A binder at this site had to satisfy charged and nonpolar groups lying side by side. The target, a Se/S carrier protein-like domain-containing protein from Eubacteriales, presented a helix bearing acidic, basic and aliphatic side chains, next to a strand with exposed backbone. The binder was an antibody Fv. All structures and outcomes described here were computed, and none was measured.

Target sequence (possibly a single domain): MYFIVLRSATAAEKARKILSGYKISSTTGKITTSKGCRFGIYTEHDPDKTCRLLSLGGLNCMEIRNGGDAG

Starting Fv: VH: EVQLVESGGGVVQPGGSLRLSCAASGFTVRDDDMHWVRQAPGKGLEWVSVIRRGSNLTYYADSVKGRFSISRDDSKNSLYLQMNSLRTEDTALYYCAKDLVPPSGDDYNSYSYMGVWGQGTTVTVSS VL: QSVLTQPPSASGTPGQRVTISCSGSSSNIIILHFNWYQQLPGTAPKLLIYSNNKRPSGVPDRFSGSKSGTSASLAISGLQSEDEADYYCAADTLDVHVVFGGGTKLTVL

The two are predicted to dock like this:
């Protein structure tokens, strides 16, 4: 399970919709870090490939966290 | 100053193994994408492998997939390429390379901008 | 069956402008960014152009890059004898691979 950080809750929902078009499962969410709340999507799919698909849809991934990091 | 120094090349018979090393200085190897790129004598560049920052996932060119393994050792600030089941077509000068620092934190999708290269280490696979 | 196709050679005389093409042939390539590398004889490659048209610090502005659809072009204006080198285009794929073109040997006559 990976958490892909995106710039906003709106971007996270757009990402989920883009990935749904590719039949890639994801759920929107948020995590709390030392620098505040971060929005993104959870996925079991390869996060580097996922981020390249999102780039084609105009979204930039900001960070990849392994599933334990969201804590 | 950022530097990359490759070592571990040599002459080996087909089917053999070698482990290449790339000692990094001036940056932390864990913080950047690290690549291996090779160049056969008189030929062009061929990308071999990357280990991605963040995810720590590894990717390989189809020509080496299943035979080569990229890794890094944070305590030695070093990158490695384990090469098994070597073939004559693996004969090449092997470079390690570092991406440029991705734009400040907002672009994990960063494309491979190999901005720092070592001088290479030669692998010869010959019977 | 290179994913990126370059002419094997190019030539020019000092002061001329030369261009080197790079044509993509696969729909799985991320055609957002092309990079160019210069390789002087006997040396490691050097990043010349990144993100289609950006120059790293220290690269003269007579080197320029452009992108049109799935193709890229490197232009060298004011050609100099030290520009004699091999030039490689590169791009990322959706499968998180990097592909290089076959390279173009530039001769300065």
């Amino acid at each position: 399970m990976y958490f892909i950080v995106l710039r906003s809750a709106t971007a996270a929902e757009k990402a989920r919709k883009i990935l749904s078009g590719y039949k890639i499962s994801s759920t929107t969410g948020k995590i709390t870090t030392s620098k505040g709340c971060r929005f993104g999507i959870y996925t079991e799919h390869d996060p580097d490939k996922t981020c390249r698909l999102l780039s084609l849809g105009g979204l930039n991934c900001m960070e990849i966290r392994n599933g334990g990091d969201a804590g | 100053e950022v530097q990359l120094v490759e070592s571990g090349g040599g002459v080996v018979q087909p089917g053999g193994s070698l482990r290449l090393s790339c000692a990094a200085s001036g940056f932390t190897v864990r913080d950047d994408d690290m690549h291996w790129v090779r160049q056969a004598p008189g030929k062009g560049l061929e990308w071999v492998s990357v280990i991605r920052r963040g995810s720590n996932l590894t990717y390989y060119a189809d020509s080496v997939k299943g035979r080569f393994s990229i890794s890094r050792d944070d305590s030695k600030n070093s990158l490695y390429l384990q090469m098994n089941s070597l073939r004559t077509e693996d004969t090449a000068l092997y470079y390690c390379a570092k991406d440029l620092v991705p734009p400040s934190g907002d672009d994990y999708n960063s494309y491979s901008y190999m901005g720092v290269w070592g001088q290479g280490t030669t692998v010869t696979v010959s019977s | 069956q290179s994913v990126l196709t370059q002419p094997p050679s190019a030539s020019g005389t000092p002061g001329q402008r030369v261009t080197i093409s790079c044509s993509g042939s696969s729909s799985n390539i991320i055609i957002l960014h092309f990079n160019w590398y210069q390789q002087l004889p006997g040396t490691a490659p050097k990043l010349l152009i990144y993100s289609n048209n950006k120059r790293p610090s220290g690269v003269p502005d007579r080197f320029s890059g452009s992108k049109s659809g799935t193709s890229a072009s490197l232009a060298i204006s004011g050609l100099q004898s030290e520009d004699e080198a091999d030039y490689y285009c590169a791009a990322d794929t959706l499968d998180v691979h990097v592909v290089f073109g076959g390279g173009t040997k530039l001769t300065v006559l």

The prefixes H: and L: mark the heavy and light chains, and target residues carry no prefix. Numbering runs sequentially along each chain.

At the outset, CDR-H2 met D46, P47 and D48 at the start of the helix, CDR-L3 lay across the helix around R52, and CDR-H3 reached S55, C61 and M62. Each mutant was made from, and compared with, the best design so far, called the incumbent.

## Mutant 1: H:G105 and H:Y108

H:G105->H and H:Y108->H, both in CDR-H3, were set against the incumbent, and the predicted advantage lay with the incumbent by a wide margin. H:Y108 had formed a backbone-to-backbone hydrogen bond with C61 and rested against M62. The smaller, more polar histidine kept neither contact. Position 105 had no lasting contact before or after, although replacing glycine can restrict a loop, so the blame could not be divided.

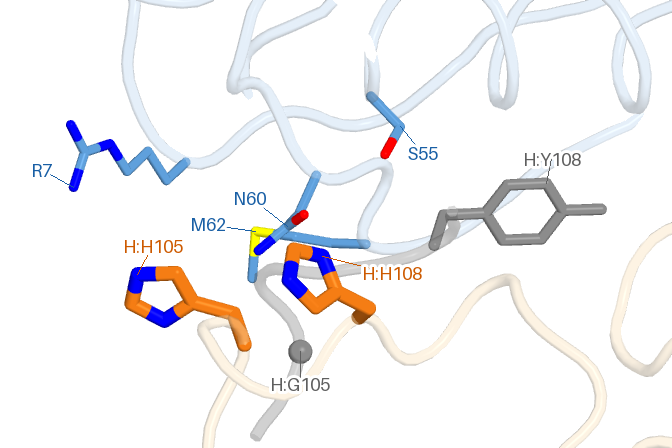
H:Y108->H and H:G105->H near S55, N60 and M62, with the old binder laid onto the new pose, old side chains in gray, new ones in orange and target residues in blue. These views use one predicted model apiece and draw its polar contacts as dashes; the description keeps to bonds found in a majority of the models.

## Mutant 2: H:L57 and H:Y108

In the presence of H:L57->A and H:Y108->F, predicted binding was diminished. In CDR-H2, leucine had lain against the nonpolar ring of P47, whereas alanine only grazed D48. Phenylalanine at 108 held neither C61 nor M62, despite keeping an aromatic ring, and H:Y59 lost its packing against D46. Either mutation could have caused the decline.

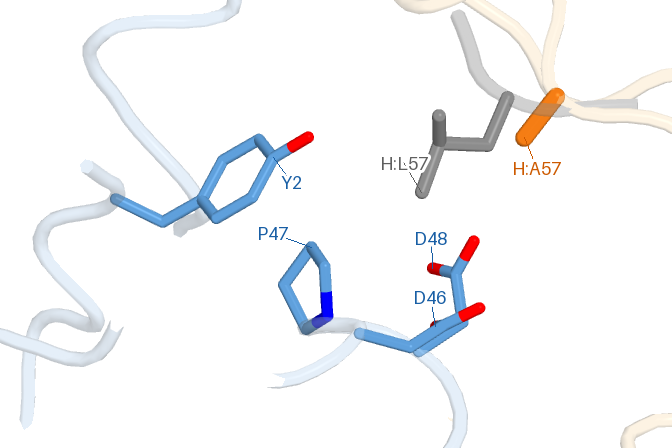
H:L57->A beside D46, P47 and D48.

## Mutant 3: L:I30

As a variant of the incumbent, L:I30->R was predicted to be about equally effective. This CDR-L1 isoleucine had no persistent contact with the target, while the longer arginine reached L56. An extra contact at the rim evidently counted for little, and the mutation was not retained.

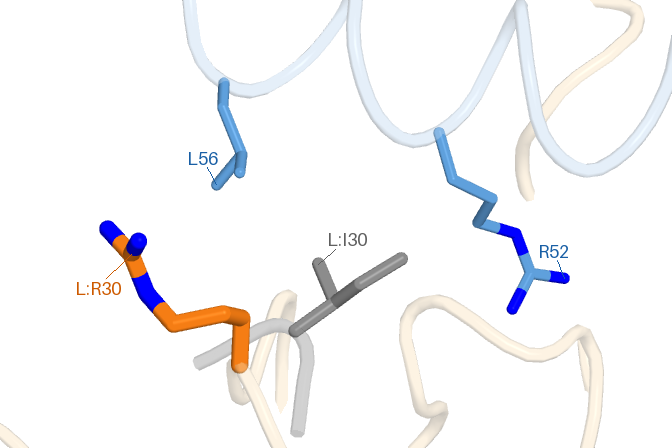
L:I30->R with R52 and L56.

## Mutant 4: H:Y108

With H:Y108->S, the Fv was expected to bind far more loosely. The mutant could not be placed reliably on the target, so no new contacts could be read. Serine kept a hydroxyl but removed the large side chain that had met M62. Although any residue here could in principle offer its backbone to C61, the tyrosine side chain probably helped hold the loop in position to do so.

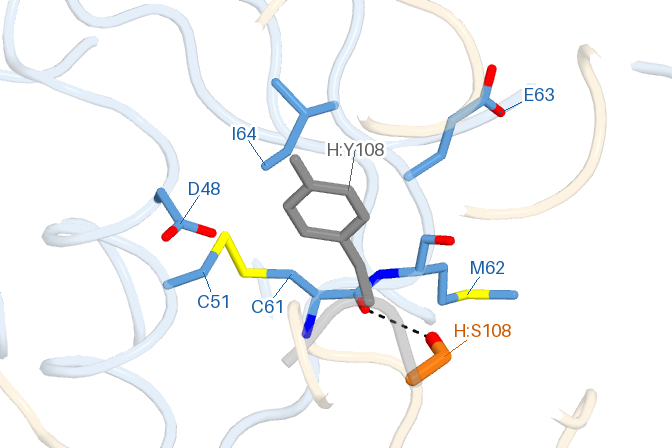
H:Y108->S with D48, C61, M62 and I64.

## Mutant 5: L:L94

Between L:L94->F and the incumbent, the prediction strongly favored the incumbent. This CDR-L3 leucine had nestled against R52, L53 and L56 on the helix. Phenylalanine still met R52 and L53 but lost L56. Both side chains are hydrophobic, which suggested that shape mattered: a flat, rigid ring seemed to fit less well than a branched aliphatic chain.

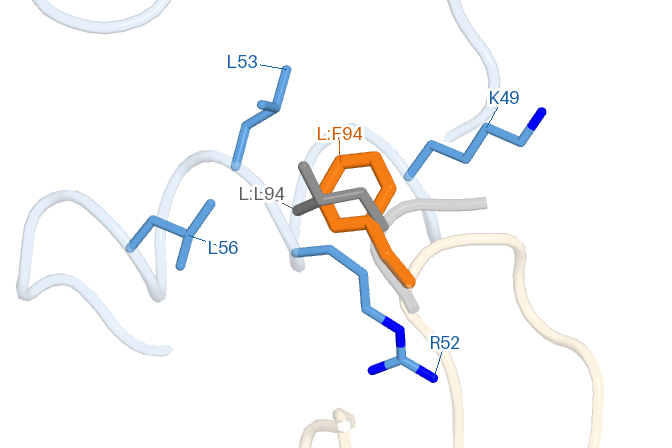
L:L94->F against R52, L53 and L56.

## Mutant 6: H:L57

With H:L57->T present, modelled binding fell steeply. Threonine gave up the contact with P47 and, like alanine earlier, merely brushed D48. This single mutation showed that the position mattered in its own right. A short, partly polar side chain apparently could not cover the proline ring as leucine had.

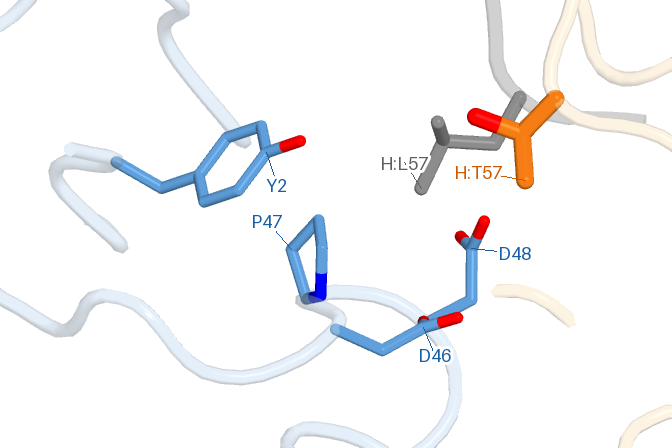
H:L57->T beside D46, P47 and D48.

## Mutant 7: H:Y111

The H:Y111->T variant, in CDR-H3, was a weaker predicted binder than the incumbent. Tyrosine had hydrogen-bonded to S55, while threonine made no sustained contact. L:I30 came to rest against L56, without making up the difference. Threonine also carries a hydroxyl, so the likely deficit was the reach and bulk of the ring.

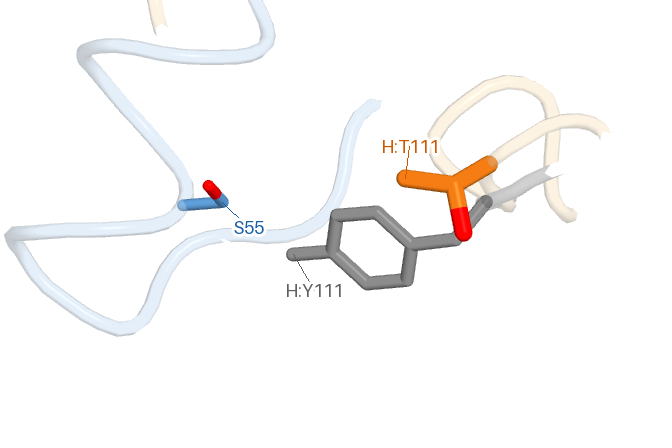
H:Y111->T near S55.

## Mutant 8: H:D106 and L:D95

Once H:D106->P and L:D95->E were introduced, the Fv was predicted to bind more loosely. In CDR-L3, aspartate had only skimmed K49, and the longer glutamate formed a salt bridge with it. L:I30 also gained contact with L56. In CDR-H3, however, proline lost the aspartate's faint contacts with N60, C61 and M62. Elsewhere, H:R52 lost its packing against D48, and H:Y59 its hydrogen bond to the same residue. The new salt bridge thus came with a poorer hold on D48, and its own value remained unknown.

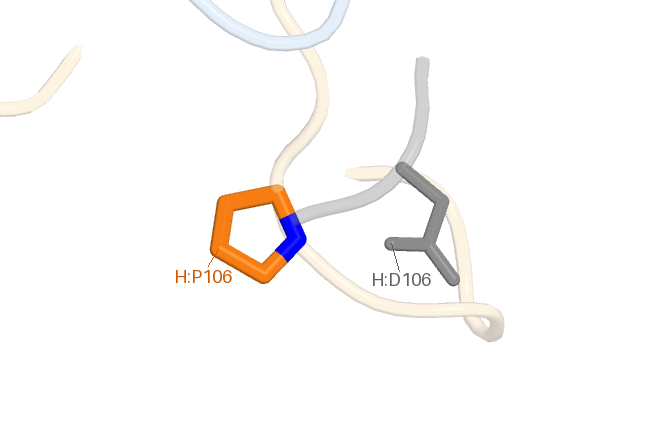
H:D106->P, with the old binder laid onto the new pose and no target residue near enough to be drawn.

## Mutant 9: L:D92

For L:D92->K against the incumbent, the computed advantage went overwhelmingly to the incumbent. The CDR-L3 aspartate had lain against the target's R52 and formed a salt bridge with it. With lysine, the model found no dependable arrangement of the complex. The simplest inference was that reversing the charge had turned an attraction into a repulsion.

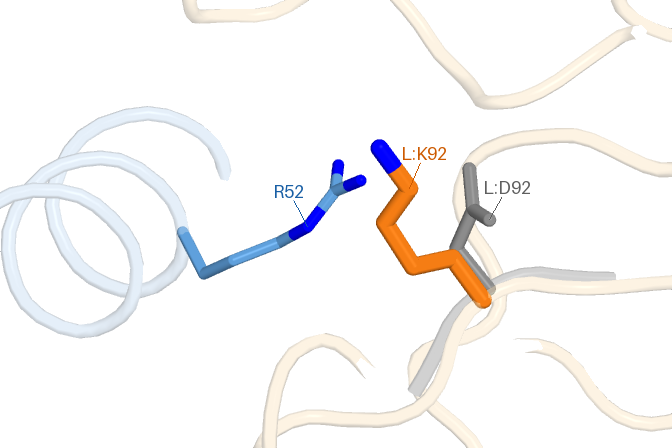
L:D92->K with the target's R52.

## Mutant 10: H:L57 and H:Y108

In the presence of H:L57->Q and H:Y108->L, binding appeared diminished in the model. Glutamine traded the P47 contact for a hydrogen bond to the target's Y2. Leucine at 108 retained neither C61 nor M62, although H:Y111 gained packing against R52. The new contacts apparently did not repay those lost, but the cost of each mutation could not be separated.

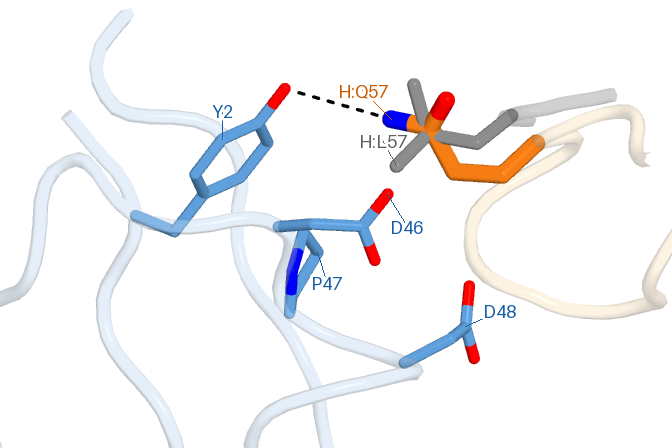
H:L57->Q with Y2, P47 and D48.

## Mutant 11: H:L57 and L:D95

The variant carrying H:L57->F and L:D95->G was predicted to be a much weaker binder. Leucine had covered P47 and aspartate had lightly touched K49, but the mutant's placement was too uncertain to say what replaced those contacts. The ring may have been too bulky beside P47, or glycine may have loosened CDR-L3.

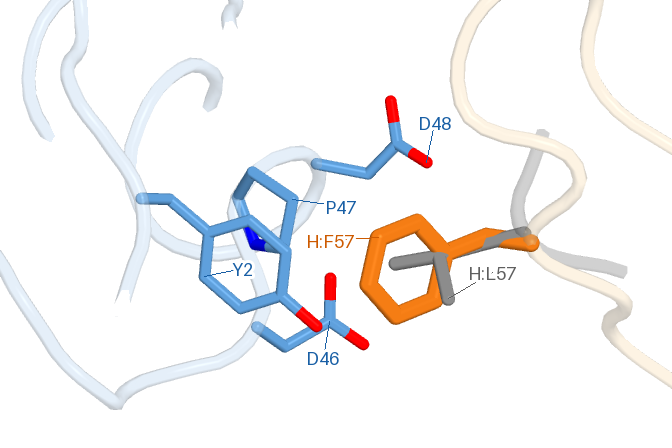
H:L57->F beside D46, P47 and D48.

## Mutant 12: H:L57 and H:Y111

With H:L57->N and H:Y111->D, the Fv was expected to hold the target less tightly. Asparagine hydrogen-bonded to D48 but left P47, and H:Y59 lost its packing against D46. Aspartate at 111 lost the bond to S55 and made only glancing contact with R52, despite their opposite charges. As in mutant 10, a new hydrogen bond from position 57 did not rescue the pair.

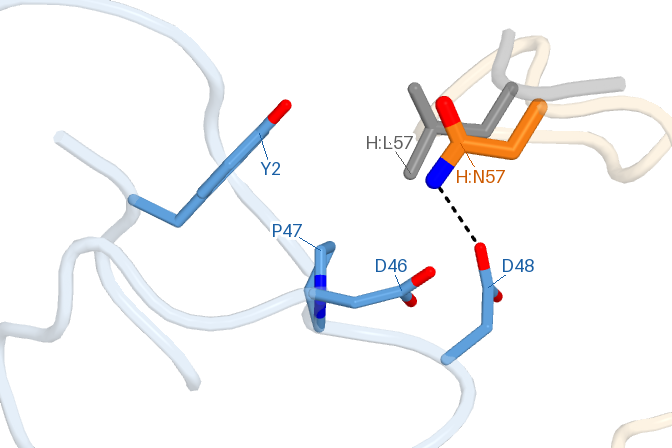
H:L57->N with D46, P47 and D48.

## Mutant 13: H:N109

Between H:N109->T and the incumbent, the predicted advantage went to the mutant. This CDR-H3 asparagine had hovered near C51, S55, L59, N60 and C61 without engaging them firmly. Threonine settled against C51 and hydrogen-bonded to the backbone of C61, including through its own backbone. Its compact side chain, bearing both a methyl and a hydroxyl, seemed to suit a spot where nonpolar surface adjoined exposed backbone. The mutant became the incumbent.

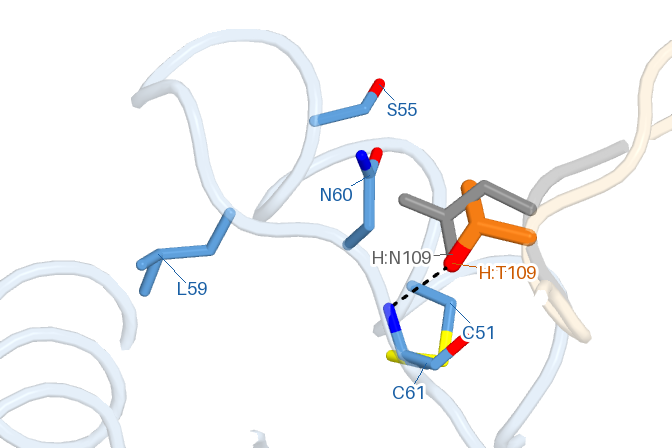
H:N109->T with C51, S55, N60 and C61.

## Mutant 14: H:Y108 and H:Y111

When H:Y108->V and H:Y111->A were added, predicted binding was greatly diminished. In the new incumbent, H:Y108 had hydrogen-bonded to D48 and the C61 backbone, and had lain against D48 and the stretch from C61 to I64. Valine only grazed C61 and M62. Alanine at 111 lost S55 and scarcely reached R52. New packing of H:T109 against C61 and of L:L32 against R52 did not compensate. The result agreed with the earlier losses from shortening either tyrosine alone.

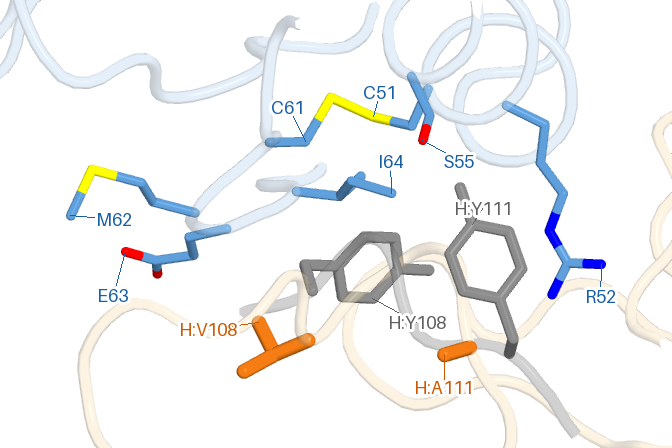
H:Y108->V and H:Y111->A with R52, S55, C61, M62 and I64.

## Mutant 15: H:T109 and H:Y111

As a variant of the incumbent, H:T109->Y with H:Y111->F was a stronger predicted binder. Tyrosine at 109 gave up threonine's contacts with C51 and the C61 backbone, but hydrogen-bonded to D48 and lay against C61, E63 and I64. H:Y108 lost its hold on D48 and C61, so its neighbor appeared to have taken over much of its role. Phenylalanine at 111 rested against S55 in place of the hydrogen bond, suggesting that the ring mattered more than the hydroxyl. The gain came although H:R52 moved close to the like-charged R52 of the target. Neither mutation was tested alone, so the credit belonged to the pair, and both were retained.

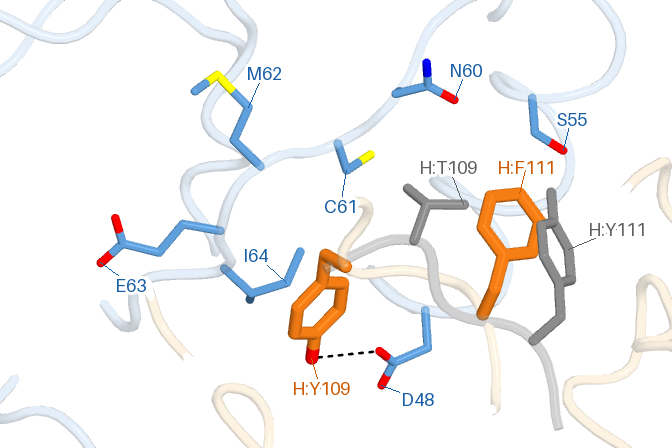
H:T109->Y and H:Y111->F with D48, S55, C61, E63 and I64.

## What the target asked of a binder

Mutant 15 was the best design overall. It differed from the start by H:N109->Y and H:Y111->F and was predicted to bind better, with moderate confidence in the modelled interface.

Final Fv: VH: EVQLVESGGGVVQPGGSLRLSCAASGFTVRDDDMHWVRQAPGKGLEWVSVIRRGSNLTYYADSVKGRFSISRDDSKNSLYLQMNSLRTEDTALYYCAKDLVPPSGDDYYSFSYMGVWGQGTTVTVSS VL: QSVLTQPPSASGTPGQRVTISCSGSSSNIIILHFNWYQQLPGTAPKLLIYSNNKRPSGVPDRFSGSKSGTSASLAISGLQSEDEADYYCAADTLDVHVVFGGGTKLTVL

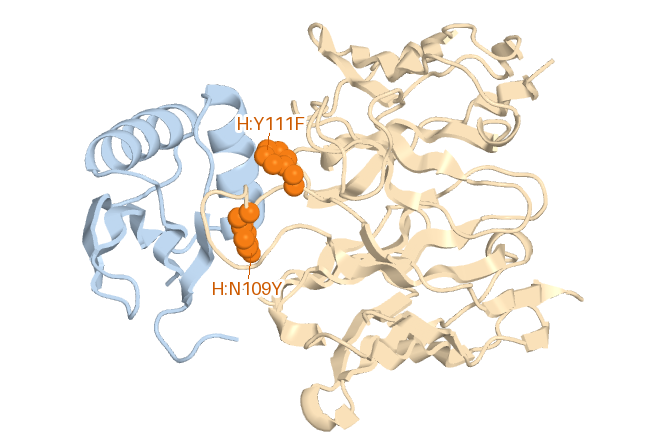
The whole final complex, with the target in pale blue, the binder in pale orange and the side chains that differ from the start as orange spheres.

The predictions favored a binder organized around the target's D48 and R52. D48 took a salt bridge from H:R52 and hydrogen bonds from H:S55, H:Y59 and H:Y109, although the first three were never varied. R52 paired with an acid at L:D92, with L:V96 alongside and backbone hydrogen bonds from L:T93, L:H97 and H:S110.

Around these charges, the predictions favored leucine at H:L57 against P47 and at L:L94 against L53 and L56. They also favored a CDR-H3 tyrosine spanning D48 and the strand beside C61, supplied first by position 108 and finally by 109, and an aromatic ring at 111 beside S55.

The changes to avoid were a positive charge at L:D92, phenylalanine at L:L94, and small side chains at H:Y108 or H:F111. Every mutant that replaced H:L57 or H:Y108 was predicted to bind less well, and an added hydrogen bond or salt bridge was no assurance of improvement when established contacts were lost with it.